Design review of a minibinder against 6-carboxytetrahydropterin synthase

The binder covers a largely helical surface of 6-carboxytetrahydropterin synthase from Caudoviricetes, where nonpolar side chains lie among polar and charged ones. It is 78 residues long and meets this surface with its first and third helices. Every structure and binding outcome here is computed, not measured.

Target sequence: MKKIWVTFRKAGFHRYPAAGTQGLEDVAYLAHPHRHLFHFKVAIEVFHDDREIEFHQFLNFLEAAVALNGLDYKSCEMIADDIAKIVAEKYPALYRTLEVEVSEDGECGVHAIYGISNGEVFG

Starting binder: SLEERISEYMASFGRALLIMSEEGLLNEEFRRKVADVLVKFKERMAKASGEEEKRRVFEEFQRELMGVVMRRFREAQQ

Folding the sequences together gives this model.
Amino acid sequence: MKKIWVTFRKAGFHRYPAAGTQGLEDVAYLAHPHRHLFHFKVAIEVFHDDREIEFHQFLNFLEAAVALNGLDYKSCEMIADDIAKIVAEKYPALYRTLEVEVSEDGECGVHAIYGISNGEVFG
Amino acid sequence: SLEERISEYMASFGRALLIMSEEGLLNEEFRRKVADVLVKFKERMAKASGEEEKRRVFEEFQRELMGVVMRRFREAQQ
């Protein structure tokens, strides 16, 4: 299996929606918006003769799409799910493995693995 | 605030346009579609009363604008 990968960064406001709820009162301060620099790594399976996925074009698409999708008031997990849906819609033909990593400031985050096929997301 | 969210979103859209320009994706049809979405958004915001309706209008605007951008990227695959 071969994957191409791209990385990019985007500043945004982030909060933890569950912070301050029952059992999470000690982290209630995280319910307020605060600034982060999000780091993204997105890797997609490519096939030997699949030339539609060029990595410069993949990067440019993702940067534009993530900028318009927005990051506000979403967890890293939710942002990863959004990216998977965006990529599945862009590349609908063959079943592919997609990996998405979303990090707050490069210090912590989520690593998610999806299957995508015909506009649908599995995982 | 909603106004701050709109302002930050417009800045993000500006960055997306810069990326698309560098890729040669800005054509007259795309610019026309974007202009139509922006005019519709401005008109609906002017008529909206209350924070909830304004938030709904803004969310619909984001979806519409994203749709125009995604279609342009798909067209450029050819």

Each mutant is compared with the baseline, the best design up to that point.

1. Predicted affinity following E52->A turns out about the same. This residue of binder helix 3 has no steady target contact as either glutamate or alanine, so the interface appears indifferent to its charge. The baseline keeps E52.

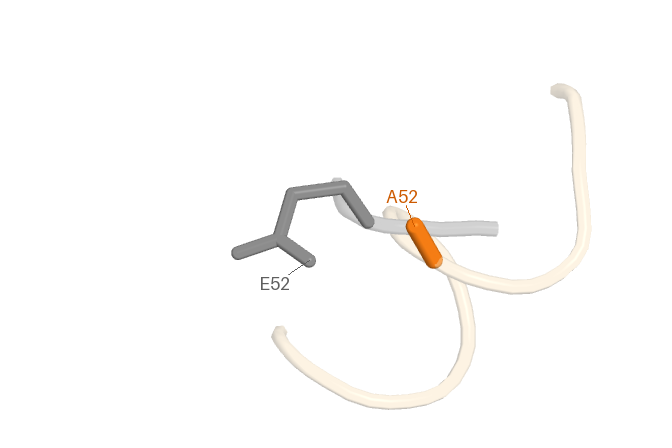
E52->A, with no target residue near enough to draw; close-ups show the old side chain in gray, the new one in orange and target residues in blue. Throughout, dashed lines are the polar contacts of just the one model drawn; the text goes by what most predictions agree on, which may be fewer bonds.

2. The A16->L mutant is predicted to bind about as strongly as the baseline. In helix 1, alanine rests on target A64 and L68, and leucine also reaches F61. The pose shifts, adding contacts with target K90 and P92 but losing those with Y73, K10 and E63. The gains and losses may cancel, and A16 stays.

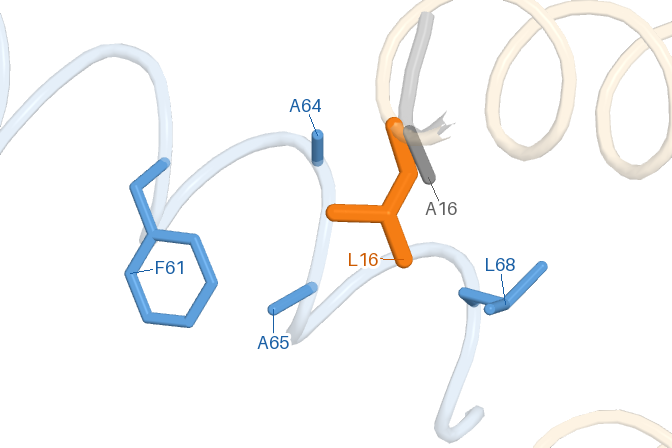
A16->L with target F61, A64, A65 and L68, the old binder laid onto the new pose.

3. Relative to the baseline, E8->A lowers predicted affinity. The helix 1 glutamate lies against target F13, and alanine may be too short to do so. The mutant has no reliable modelled pose, which leaves that explanation tentative. E8 is retained.

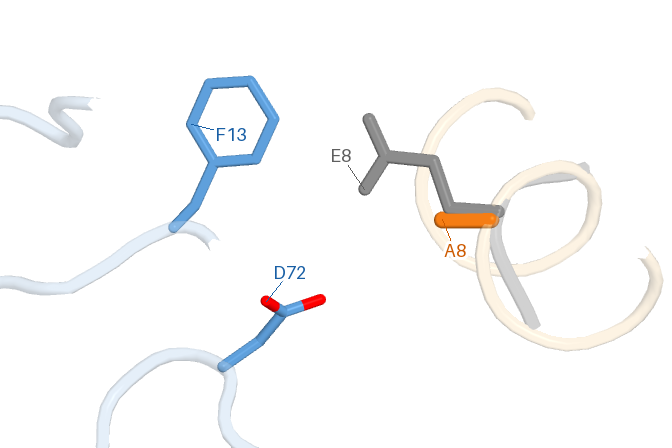
E8->A with target F13 and D72, the mutant laid onto the earlier design's pose.

4. Computed affinity after F73->Y is essentially unchanged. The phenylalanine in helix 3 packs against target F61 and A64, and its backbone hydrogen-bonds to K90. Tyrosine keeps only the F61 contact, which suggests that ring-to-ring packing is the useful part and the hydroxyl adds little. The substitution is not adopted.

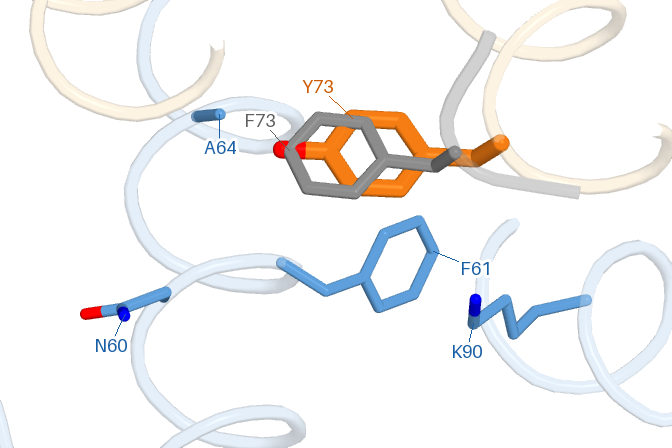
F73->Y with target N60, F61, A64 and K90.

5. With I19->V, the binder is expected to bind more weakly. Isoleucine in helix 1 spans target N60, E63 and A64. Valine is a carbon smaller and may cover them less well, although its pose is too uncertain to confirm this. I19 stays.

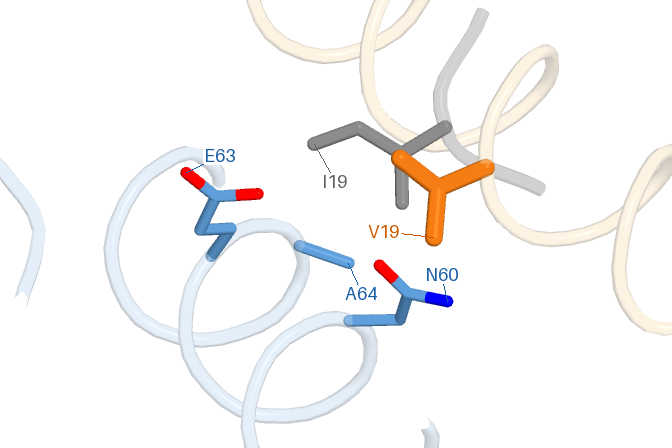
I19->V with target N60, E63 and A64.

6. Against the baseline, M66->L raises predicted affinity. Both side chains reach from helix 3 to target A65, L68, N69 and I86, so new partners do not explain the gain. Branched, less flexible leucine may fit this mostly nonpolar site more snugly. L66 enters the baseline.

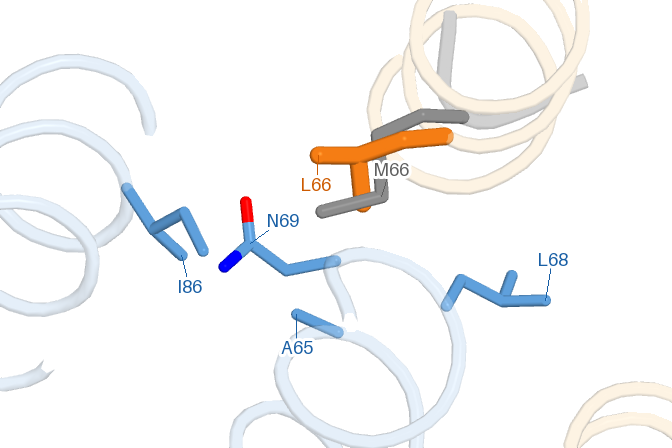
M66->L with target A65, L68, N69 and I86.

7. Modelled affinity following I19->N comes out lower. Asparagine still touches target N60 and forms hydrogen bonds to its backbone and to E63, but gives up isoleucine's packing on E63 and A64. Binder S12 also leaves target A67. Polar groups must shed water to form such bonds, which here seem a poor exchange for nonpolar coverage. The baseline keeps I19.

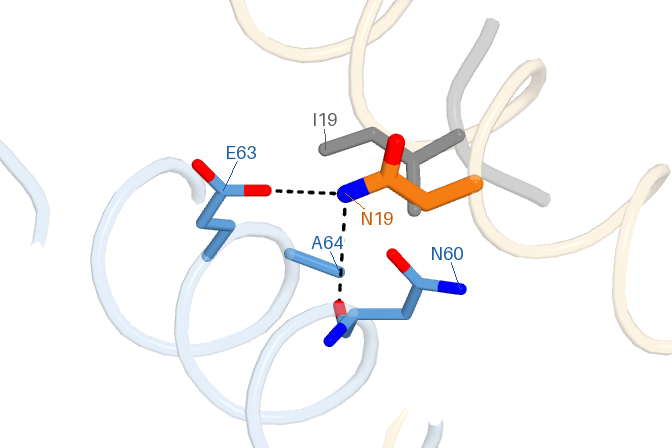
I19->N with target N60, E63 and A64.

8. The Q62->R mutant binds more weakly than the baseline in the prediction. The helix 3 glutamine only grazes target L68 and N69, whereas arginine forms a salt bridge with D72. Binder R5 also gains contact with D72, while binder E8 loses a salt bridge to target R35. One charge pair may simply displace another, but the contacts do not clearly account for the loss. Q62 is retained.

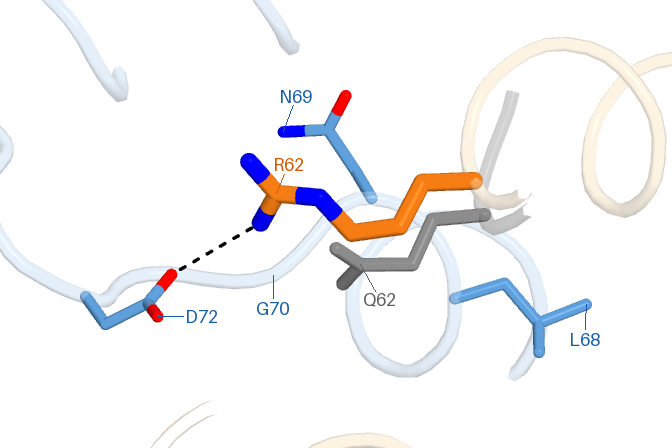
Q62->R with target L68, N69, G70 and D72.

9. Compared with the baseline, S12->E reduces computed affinity. Serine in helix 1 hydrogen-bonds to target K10 and touches A67. Glutamate keeps A67, lies against K10 and forms a salt bridge with it, but binder R74 loses its hydrogen bond to the target E89 backbone. The charges are complementary, so the long side chain may be what fits poorly. The substitution is dropped.

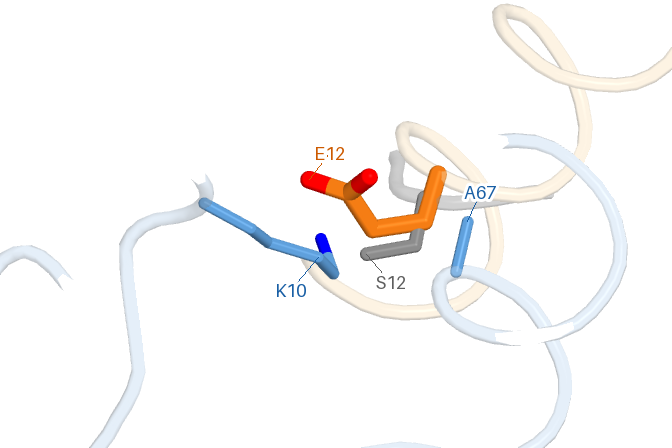
S12->E with target K10 and A67.

10. Predicted affinity after Q62->S is much lower. Glutamine's light touch on target L68 and N69 shrinks to L68 alone. Elsewhere, binder I19 leaves target A64, and binder R74 loses its bond to the E89 backbone. So small a local change hardly explains so large a drop; glutamine may help seat the helices, or serine may favor the helix less. Q62 stays.

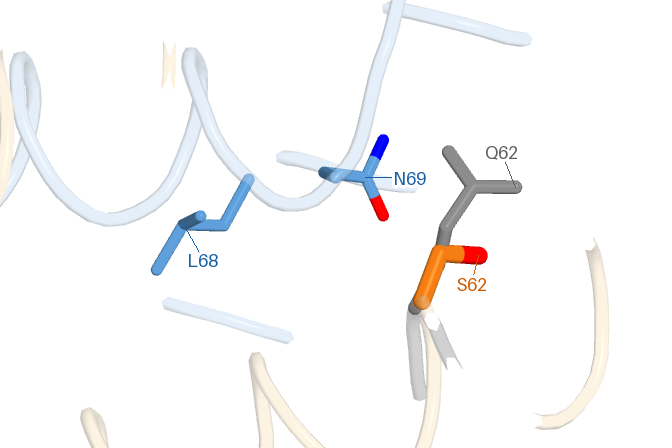
Q62->S with target L68 and N69.

11. Carrying L66->K, the binder is predicted to bind far more weakly. Leucine sits among target A65, L68, N69 and I86, none of which can offset a positive charge. Burying lysine there is probably costly, though no dependable pose emerges to show it. The baseline keeps L66.

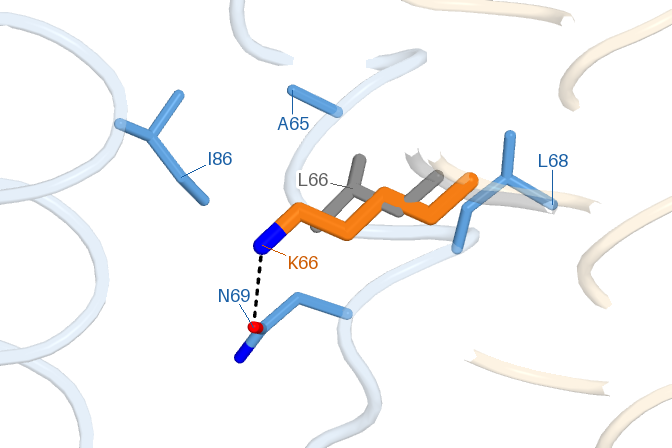
L66->K with target A65, L68, N69 and I86.

12. Relative to the baseline, I19->R lowers expected affinity. Arginine keeps the packing on target N60 and E63 and adds a salt bridge to E63, but misses A64. Contacts appear with target Q57 and K90, while binder R74 again loses its bond to E89. Taken with the valine and asparagine results, this suggests the site prefers a nonpolar side chain large enough to cover A64. I19 remains.

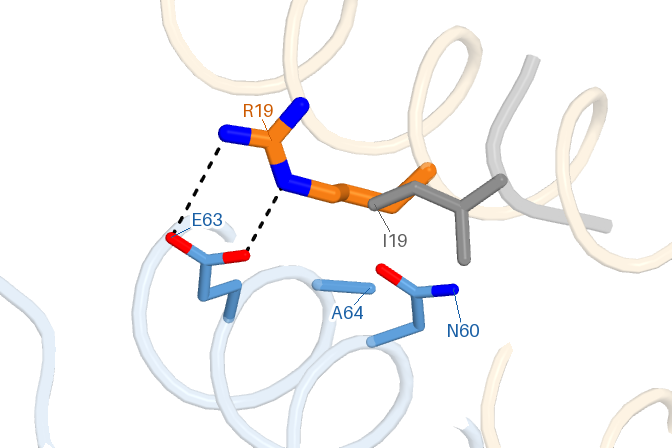
I19->R with target N60, E63 and A64.

13. Computed affinity following M70->I turns out higher. Methionine in helix 3 packs against target F61, I86 and E89, and isoleucine keeps these and adds K90. Binder R74 gains contact with target P92, although binder E8 loses its salt bridge to R35. The compact side chain plausibly nestles between the hydrophobic residues and the aliphatic stems of E89 and K90. I70 is carried forward.

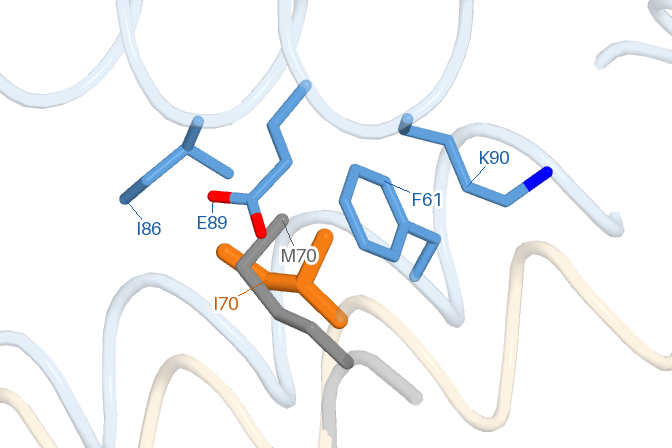
M70->I with target F61, I86, E89 and K90.

14. The Y9->F mutant is predicted to bind far more weakly than the baseline. Both rings pack from helix 1 onto target L68, but only tyrosine hydrogen-bonds to its backbone. Binder R5 also loses contact with target Y73. Since the substitution removes only the hydroxyl, that bond probably anchors this part of the helix. Y9 stays.

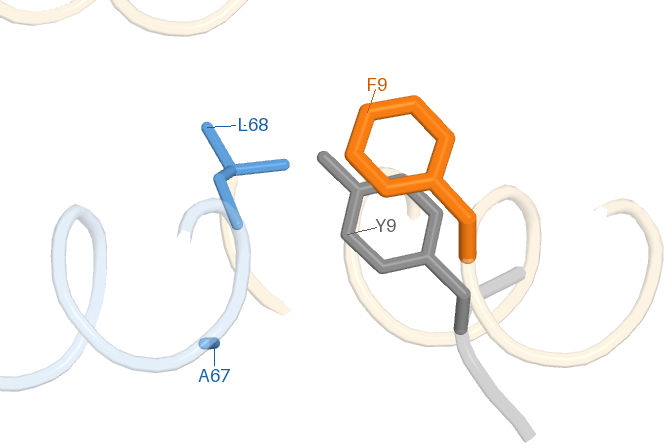
Y9->F with target A67 and L68.

15. Against the baseline, F73->W leaves predicted affinity about level. Phenylalanine here touches target F61, A64 and K90, and the larger tryptophan trades A64 for N60. Binder E8 regains its salt bridge to target R35. The bigger ring seems to fit without a clear benefit, and the baseline keeps F73.

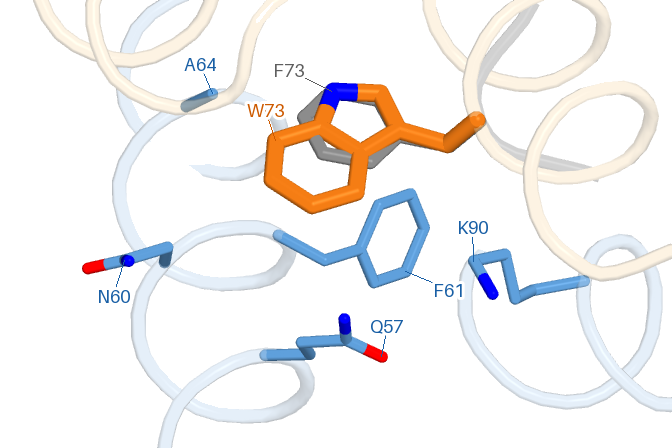
F73->W with target Q57, N60, F61, A64 and K90.

16. Modelled affinity after R15->I is about the same. The binder's helix 1 arginine sits near the like charge of target K10, while isoleucine makes no lasting contact. Binder Q77 picks up target Y91. Any repulsion is probably mild, perhaps because water screens it. Binder R15 is retained.

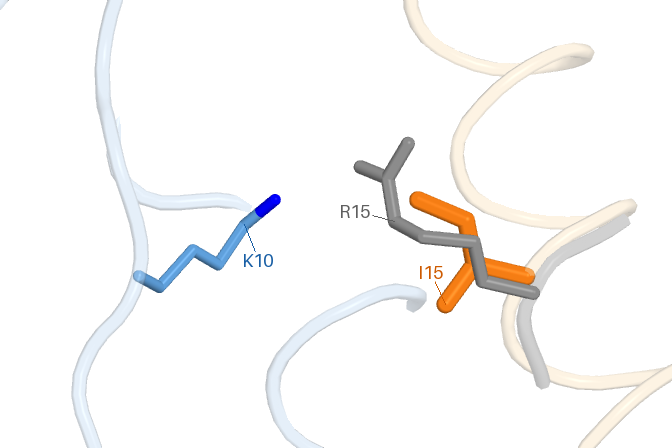
Binder R15->I with target K10.

17. With S12->D, the binder is expected to bind more strongly than the baseline. Aspartate keeps serine's contact with target A67 and turns the hydrogen bond to K10 into a salt bridge. Glutamate formed that bridge too, on an earlier baseline, yet fared worse than serine. The shorter acid may reach the lysine without disturbing the rest of the interface. D12 joins the baseline.

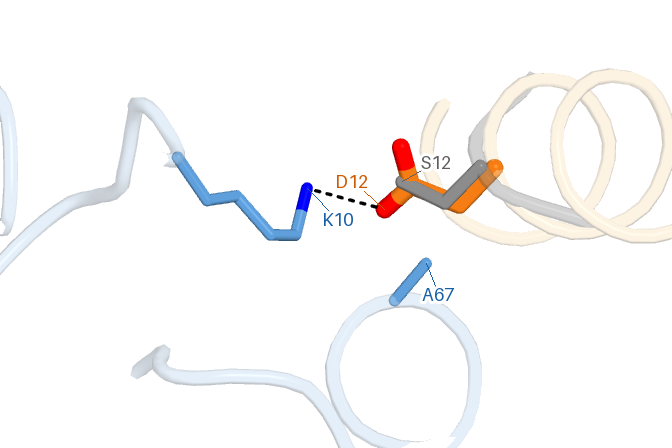
S12->D with target K10 and A67.

18. On this baseline, F73->W raises predicted affinity. Phenylalanine now contacts target N60, F61, A64 and K90, and tryptophan keeps all but A64, perhaps covering them more broadly. These are the same partners it had in mutant 15, so the contacts do not explain the different outcome. The two backgrounds differ only by D12, so the benefit may depend on that residue or reflect variation in the prediction. W73 is adopted.

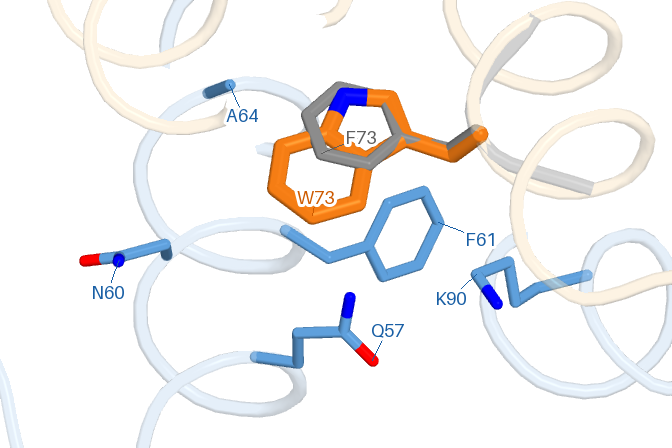
F73->W in the D12 background, with target Q57, N60, F61, A64 and K90.

The best design is mutant 18, which carries S12->D + M66->L + M70->I + F73->W. Its interface is modelled with confidence, and it is predicted to bind far more strongly than the starting binder.

Final binder: SLEERISEYMADFGRALLIMSEEGLLNEEFRRKVADVLVKFKERMAKASGEEEKRRVFEEFQRELLGVVIRRWREAQQ

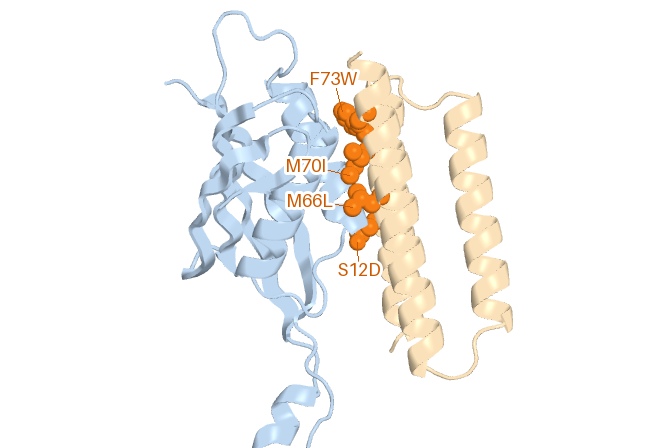
The final complex, with the target in pale blue, the binder in pale orange and side chains that differ from the start as orange spheres.

Against this target, the predictions favor close nonpolar packing over F61, A64, A65, L68 and I86. Binder helix 3 supplies it best with leucine at 66, isoleucine at 70 and an aromatic ring at 73, where tryptophan's advantage appears in only one background. In helix 1, they favor isoleucine at 19 and tyrosine at 9, whose hydroxyl reaches the backbone of target L68. Around this core, they favor aspartate at 12 opposite target K10, glutamate at 8, which pairs with target R15 in the final model, and glutamine at 62 despite its scant contact.

The predictions disfavor lysine at binder position 66, smaller or polar side chains at 19, phenylalanine at 9, alanine at 8, glutamate at 12, and serine or arginine at 62. Binder positions 15, 16 and 52 tolerate the substitutions tried. A new salt bridge is not enough in itself: the one that improves predicted binding comes from a short side chain that preserves the existing packing.